User: The target is a glyoxalase from Micrococcales, possibly a single domain of it: MFLHHVQLSMGSGKETLARSFYVGALGLTEVPKPPSLQQRGGCWFRAFEGEQVVAEVHLGVDQNFVPSGKAHPAFLVKNIATLEAMARRIESGGHELSWVERHSFEGYQRFHCRDPFGNRIEILARGLNNN

The starting design is a 94-residue minibinder: SKEERIALLENQIEELENALESFKDNKKYMKDKKKIEEKFAKKNKGKLSKETEKESKEWIKYFSQSIKDYKEMIKETKEALKKKRKELKKVKNS

Computed backbone of the complex, before any changes:
């Protein structure tokens, strides 16, 4: 069994905000939604290693969306330098970001942030030298 | 300090350059997908079901709008880069 994708919520007509975060800050690739689903709004994004899909995020429109305080996807990045560069891009975009849990997961460094819609996102890298 | 301000600006420039590359790559992806769909529609003109023809038009519309959106994001990112590079030059010369 493999995780195929994570479904998150977004605001109607806010595809540009989604792209600014998931493409601009996270470096994901947008993939087209099937035409049968395009009238619902939203955006789909993938992460690749070479030609292989290693993560997929679906943002769907939800008019009654209330962000969770705890529920979130977590993305593994290649190293601590990538983690820190991504954090700077997210903060430069004006998004909430926290290093409070940076060292609380043995073997990793991590931060939590919120996308433009309030979805909680965790980003982590293997941490060898900050114990 | 001057050195700390230079380092901050250089980091911000690098991050904008990375975002710009991502937007350019996504724009190219959408342009390539649009070309593929346009070739399909032209080659099969008059041979498609009404439903398939509608889907093909919706794909082309989606790709066209996405190209527009990435083009604007690229423009905004280039303007931000220009501003940061100008500020860096001023700080280095102060």
């Amino acid at each position: 069994m493999f995780l195929h994708h994570v479904q998150l919520s977004m605001g109607s007509g806010k595809e540009t905000l989604a792209r600014s975060f998931y493409v601009g800050a996270l470096g994901l690739t947008e993939v087209p939604k099937p035409p049968s689903l395009q009238q619902r709004g939203g955006c789909w994004f993938r992460a690749f290693e070479g030609e292989q899909v290693v993560a997929e995020v679906h943002l769907g429109v939800d008019q009654n969306f209330v962000p969770s305080g705890k529920a979130h996807p977590a993305f593994l990045v290649k190293n601590i330098a990538t983690l820190e560069a991504m954090a700077r891009r997210i903060e430069s975009g004006g998004h909430e970001l926290s290093w409070v849990e940076r060292h609380s997961f043995e073997g990793y460094q991590r931060f939590h942030c919120r996308d433009p819609f309030g979805n909680r996102i965790e980003i982590l890298a293997r941490g060898l030298n900050n114990n | 300090s001057k050195e700390e301000r230079i380092a901050l600006l250089e980091n911000q420039i690098e991050e904008l350059e990375n975002a710009l590359e991502s937007f350019k790559d996504n724009k190219k992806y959408m342009k390539d997908k649009k070309k593929i769909e346009e070739k399909f529609a032209k080659k099969n003109k008059g041979k498609l079901s009404k439903e398939t023809e509608k889907e093909s038009k919706e794909w082309i519309k989606y790709f066209s709008q996405s190209i527009k959106d990435y083009k604007e994001m690229i423009k905004e990112t280039k303007e931000a880069l220009k501003k940061k590079r100008k500020e860096l030059k001023k700080v280095k010369n102060s």

Where does it sit?

Model: Two binder helices cover a patch of target helix and loop. On helix 1, A19, S22, F23 and N26 gather around target V23 and G24, while E15 forms a salt bridge with target R88. On helix 2, W59 lies along the proline-rich target stretch from P32 to P35, and Y62 and F63 also meet P32. Farther along, binder S66, D69, Y70 and M73 surround target R19.

All structures and binding changes here are computed, not measured, and come from how a structure prediction model rates each mutant's interface. Each mutant is built on the best so far, the working design, and compared with it.

User: What do E55W and Y62E do?

Model: Predicted affinity decreases sharply. Binder E55 normally rests on target P35, while Y62 hydrogen-bonds to target E30 and touches P32 and Q38. Glutamate at 62 removes the ring and may repel E30, but the mutant has no reliable pose to confirm this.

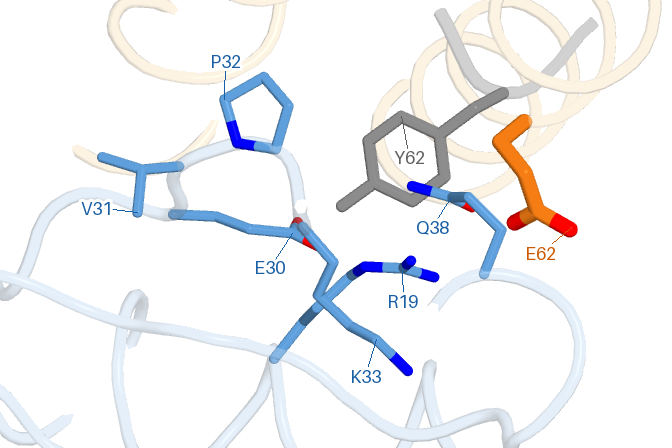
Y62E, with the old side chain gray, the new one orange, and target residues including E30, P32 and Q38 blue. Throughout, dashed lines are the polar contacts of just the one model drawn; only those that persist from model to model count as bonds in the text.

User: What about Y29N with S66D?

Model: The pair is predicted to be strongly deleterious. It alters binder Y29, which lies against target P32, and S66, which hydrogen-bonds to target R19. Aspartate might seem a good partner for arginine, but the binder's placement becomes uncertain and the cause is unresolved.

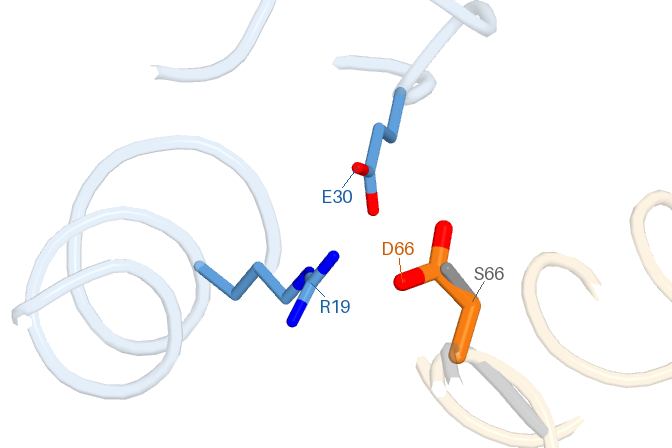
S66D overlaid on the earlier pose, beside target R19 and E30.

User: And Y62Q with D69N?

Model: There is a large decrease in predicted affinity, with no dependable pose. Both amides can hydrogen-bond, but glutamine lacks the ring that covers target P32, and asparagine lacks the charge behind D69's salt bridge to target R19. Either loss could matter.

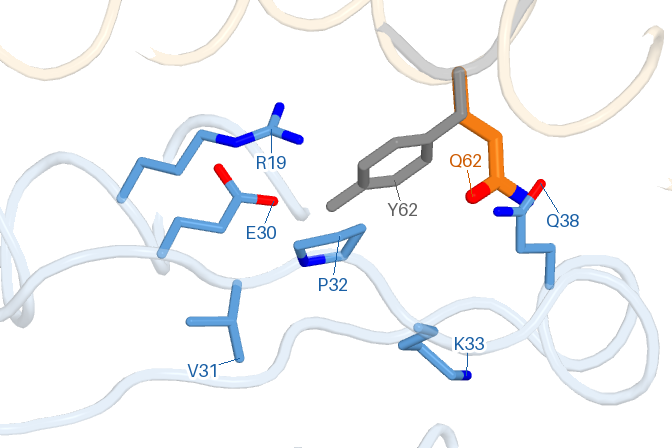
Y62Q overlaid on the earlier pose, near target E30, P32 and Q38.

User: How does S22D with E55Q fare?

Model: It is predicted to be highly deleterious. The original residues touch target V23 and P35, respectively. A charge beside nonpolar valine may be costly, though the new contacts cannot be established.

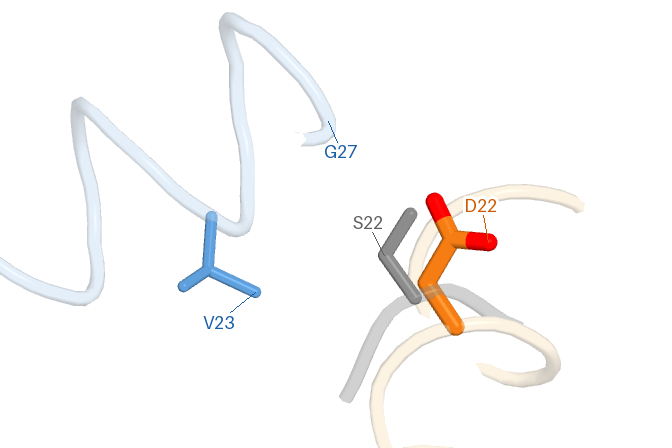
S22D superimposed on the earlier pose, with target V23 and G27.

User: Y62W and M73D?

Model: Predicted affinity decreases steeply, and no clear pose emerges. Binder M73 spans target T16, R19 and S20, which a short, charged aspartate probably cannot do. Tryptophan keeps position 62 aromatic but lacks the hydroxyl that bonds to target E30.

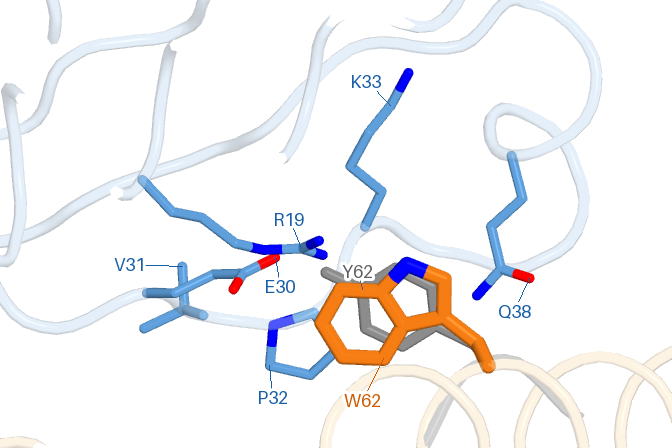
Y62W overlaid on the earlier pose, near target E30, P32 and Q38.

User: What happens with Y29V and Y70H?

Model: These substitutions are predicted to be severely deleterious. Valine removes the ring next to target P32. Histidine may be too short to replace binder Y70, which both leans on target R19 and hydrogen-bonds to E30. Neither new side chain can be placed with confidence.

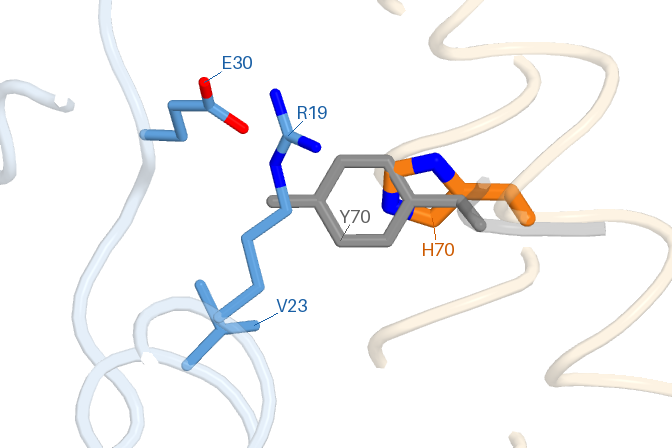
Y70H superimposed on the earlier pose, with target R19, V23 and E30.

User: And D69W with M73Y?

Model: Predicted affinity decreases greatly. Two bulky rings replace the salt bridge and the flexible methionine at target R19. Lost charge pairing and crowding are both plausible, but the pose is too uncertain to tell.

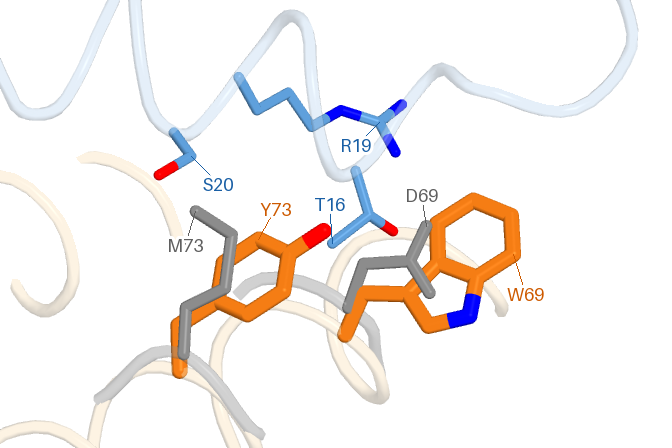
M73Y and D69W overlaid on the earlier pose, by target T16, R19 and S20.

User: What about N18Y with K33Y?

Model: This mutant is predicted to be beneficial. Binder N18 only grazes target R89, whereas Y18 lies against both G27 and R89. Binder K33 has no lasting contact, whereas Y33 reaches target P32. Elsewhere, binder F23 gains target S20, and Y29 shifts from target P32 to T29.

Flat rings suit glycine backbone, arginine and proline, so the gain plausibly comes from covering underused surface, although neither tyrosine can be credited alone. Both enter the working design.

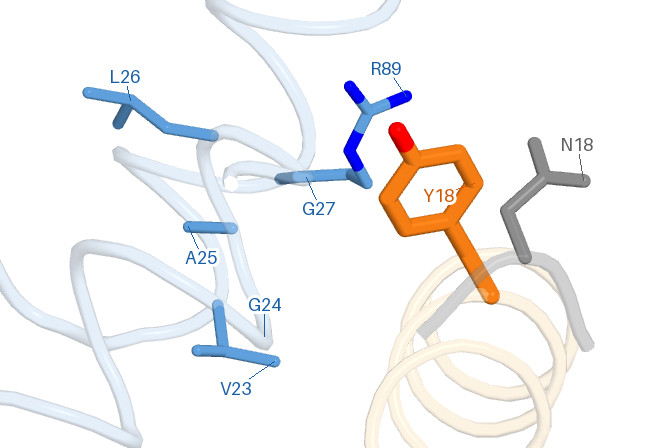
N18Y with target V23 through G27 and R89.

User: What do Y33V and E55I do?

Model: They are predicted to be strongly deleterious, leaving no trustworthy pose. Binder Y33 and E55 touch target P32 and P35, respectively. Hydrophobic replacements might seem to suit prolines, but valine may lack the tyrosine's reach.

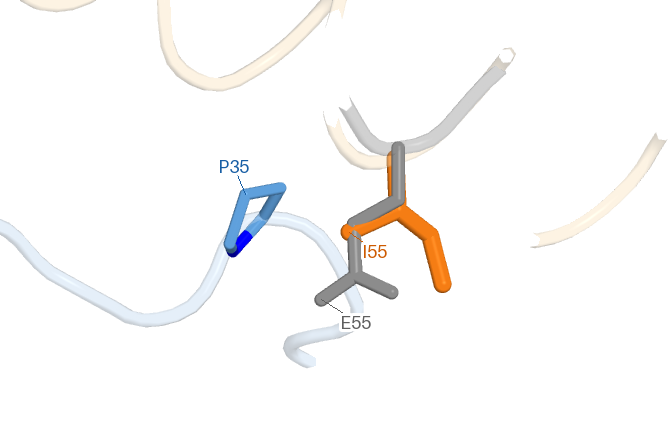
E55I beside target P35.

User: S22V and F63W?

Model: Modelled affinity decreases sharply. Binder S22 sits against target V23, and F63 against target P32. Branched valine is less comfortable in helices than many side chains, and tryptophan needs extra room, but without a settled pose these remain guesses.

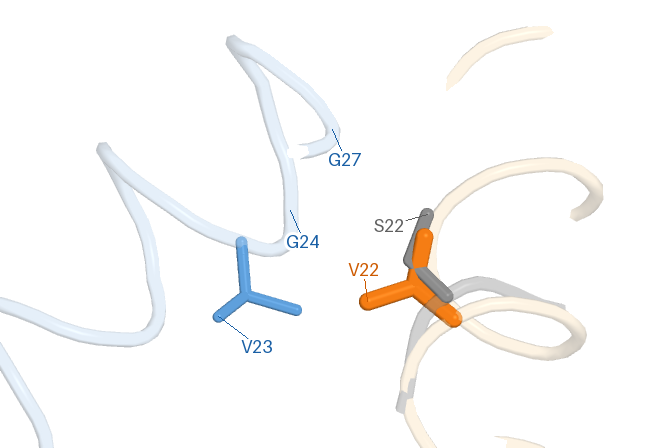
S22V overlaid on the earlier pose, near target V23, G24 and G27.

User: How about A19Q with S66E?

Model: The combination is predicted to be highly deleterious, and its placement is unclear. Binder A19 fits against target G24, a close approach that may leave no space for glutamine. S66 only brushes target R19 in the working design, and offering that arginine a glutamate does not rescue the pair.

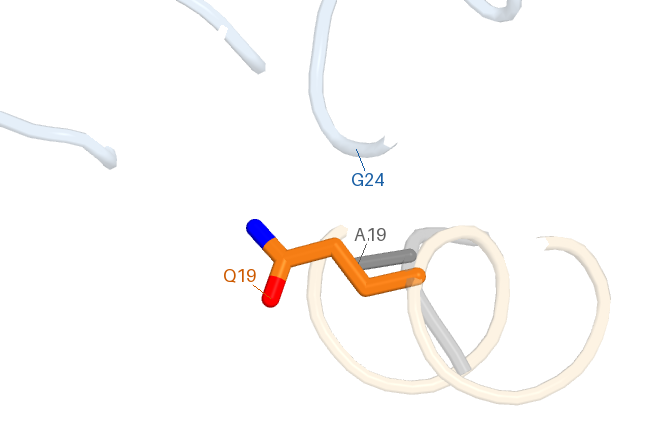
A19Q superimposed on the earlier pose, beside target G24.

User: And M30H with Y70I?

Model: A large decrease in affinity is predicted, without a reliable pose. Both original residues meet target E30, M30 through packing and Y70 through a hydrogen bond. Isoleucine's side chain cannot make that bond, and histidine may fit less well than flexible methionine.

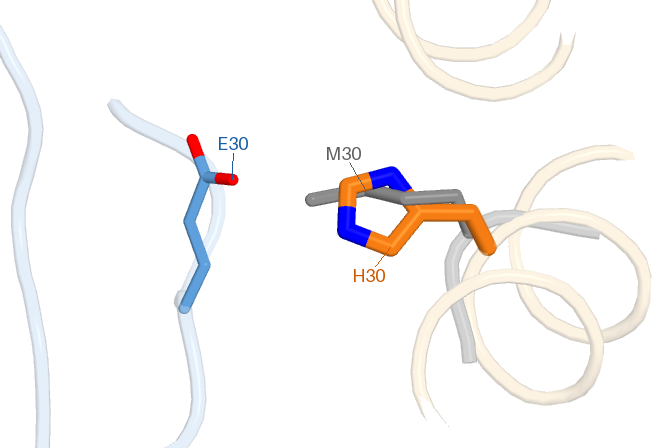
M30H overlaid on the earlier pose, beside target E30.

User: What happens with K27L and E58I?

Model: Predicted affinity increases. Binder E58 skims target P35 and Q38, while I58 settles against P35, a sensible match of nonpolar surfaces. Position 27 has no steady target contact before or after. The contacts therefore point toward I58, but leucine could help indirectly, perhaps by supporting its helix. The working design takes both.

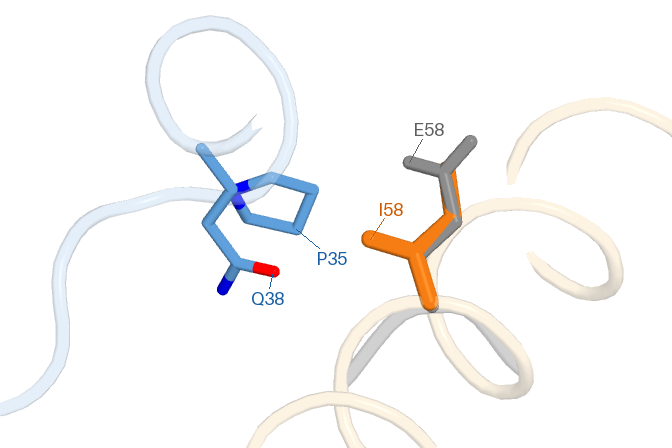
E58I with target P35 and Q38.

User: E55N and Y70L?

Model: This pair is predicted to be severely deleterious. It shortens the side chain on target P35 and removes the ring and hydroxyl serving target R19 and E30. The new contacts are uncertain. Histidine, isoleucine and leucine at 70 all accompany large losses, suggesting that tyrosine matters, though each comes with another substitution.

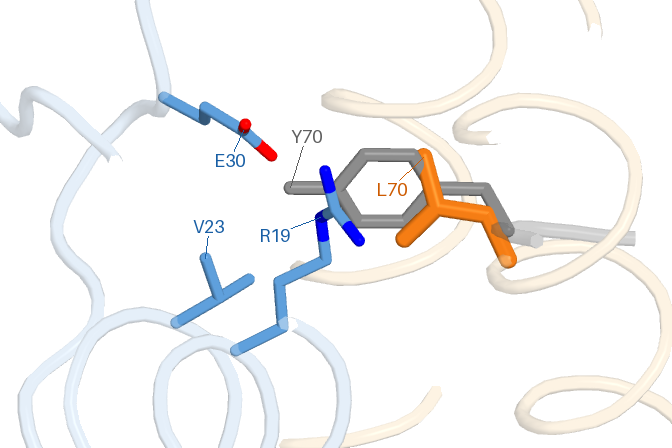
Y70L near target R19, V23 and E30.

User: What about F23R with N26A?

Model: Computed affinity decreases steeply, with no convincing pose. Binder F23 covers target S20, V23 and G24, an uncharged patch that probably suits arginine poorly. Alanine also lacks the amide with which N26 hydrogen-bonds to the backbone of target E30.

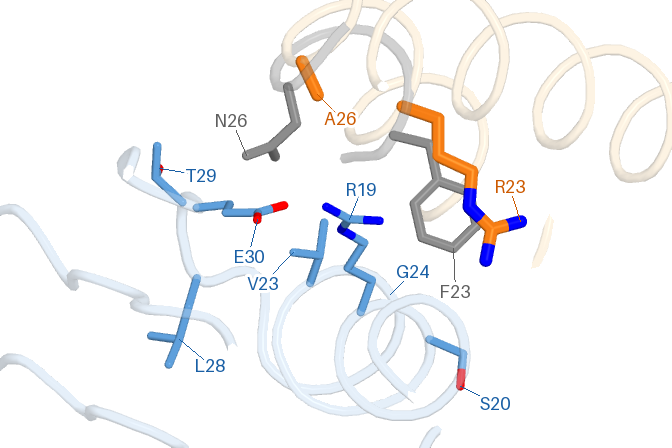
F23R and N26A overlaid on the earlier pose, near target S20, V23, G24 and E30.

User: And S22N with Y29N?

Model: The substitutions are predicted to be beneficial, and both join the working design. Binder N22 keeps the contact with target V23 and adds a hydrogen bond to its backbone, while N29 retains little of Y29's contact with target T29. Binder Y62 switches its hydrogen bond from target E30 to the backbone of target K33. Binder E15 leaves target R88 and rests on S92 instead of hydrogen-bonding to it.

The new bond from N22 is a plausible contributor. The earlier loss involving Y29N may reflect its partner S66D, or the absence of Y33 to cover target P32.

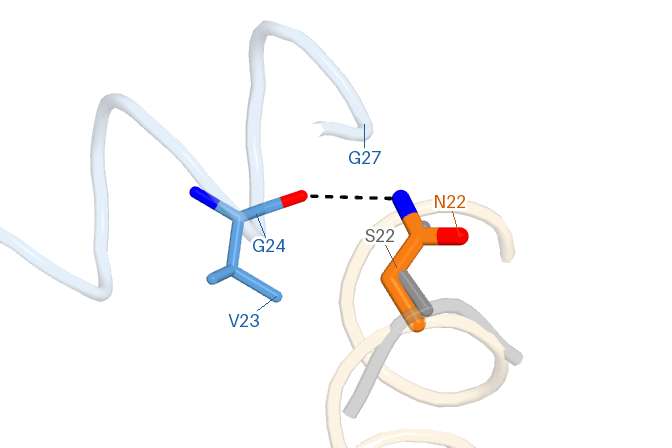
S22N with target V23, G24 and G27.

User: How does E55A with I58H fare?

Model: Predicted affinity decreases. Binder A55 hardly reaches target P35, and H58 contacts target Q39 instead of P35. Binder W59 gains target Q38, but Y62 loses its backbone bond to target K33. Uncovering the proline from two positions may explain the decline.

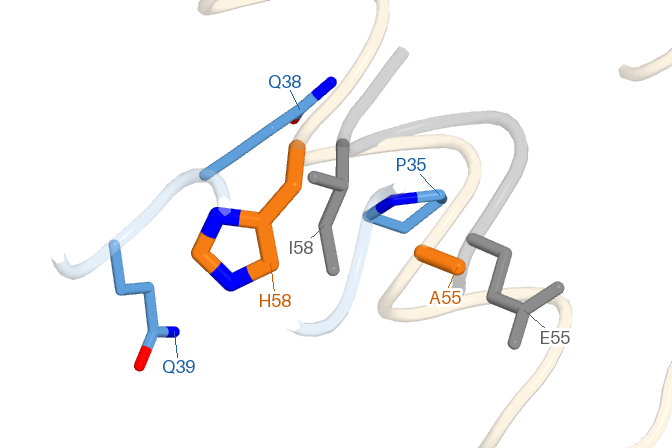
I58H and E55A with target P35, Q38 and Q39.

User: A19S and F23L?

Model: The mutant is predicted to be strongly deleterious. Binder S19 stays against target G24 and adds a hydrogen bond to its backbone, but L23 loses target S20 and scarcely meets V23 and G24. Binder Y18 also loses target G27. The added bond apparently cannot offset the thinner packing.

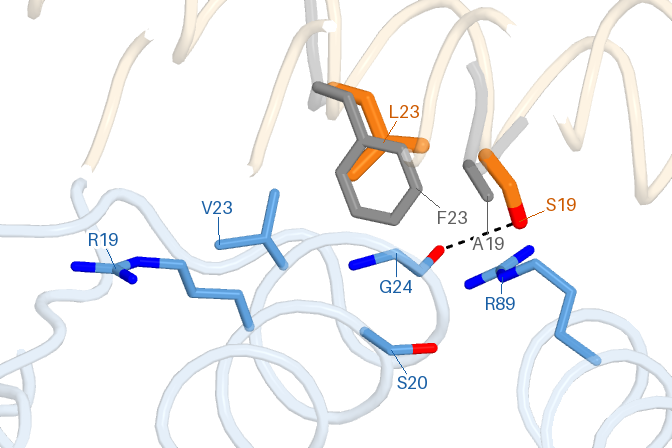
F23L and A19S near target S20, V23 and G24.

User: What about Y18F with F23V?

Model: Predicted affinity decreases greatly. Binder F18 keeps the contacts with target G27 and R89, whereas V23 retains only a glancing contact with the target's V23. The loss comes despite new salt bridges from binder E15 to target R88 and R89. Removing the ring at 23 is the likelier cause, consistent with the arginine and leucine mutants.

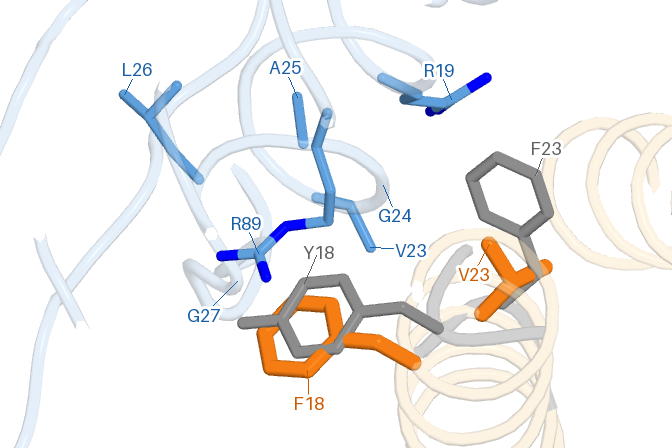
Y18F and F23V near target V23, G24, G27 and R89.

User: Which design is best overall?

Model: The one carrying N18Y, S22N, K27L, Y29N, K33Y and E58I, which has a confidently modelled interface and much higher predicted affinity than the start: SKEERIALLENQIEELEYALENFKDNLKNMKDYKKIEEKFAKKNKGKLSKETEKESKIWIKYFSQSIKDYKEMIKETKEALKKKRKELKKVKNS

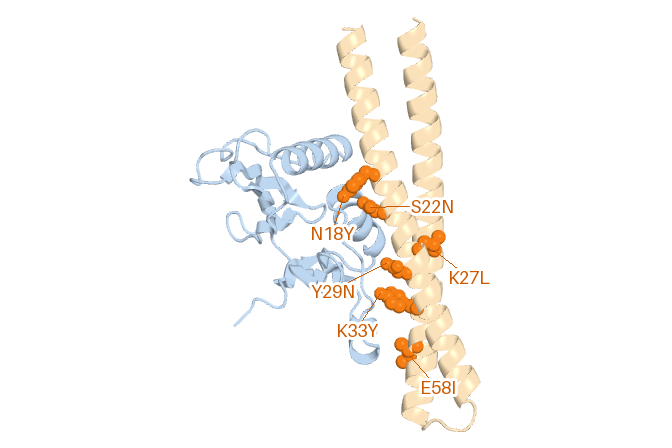
The whole final complex, with the target pale blue, the binder pale orange and side chains that differ from the start as orange spheres.

User: What does this target want from a binder?

Model: On helix 1, the predictions favor phenylalanine at 23 over target S20, V23 and G24, a small alanine at 19, and an aromatic ring at 18 against target G27 and R89. Asparagines at 22 and 26 supply hydrogen bonds to the target backbone.

Along target P32 to P35, they favor broad aromatic and nonpolar cover from binder Y33, I58, W59, Y62 and F63, with E55 retained. Around target R19 and E30, they favor an acidic D69, the ring and hydroxyl of Y70, and flexible methionines at 30 and 73.

They disfavor replacing the rings at 23, 62 and 70, enlarging 19, removing the charge at 69, or uncovering target P35. Because every mutant pairs two substitutions, these preferences are inferences. The predicted gains accompany new contacts at lightly used positions while the central side chains stay intact.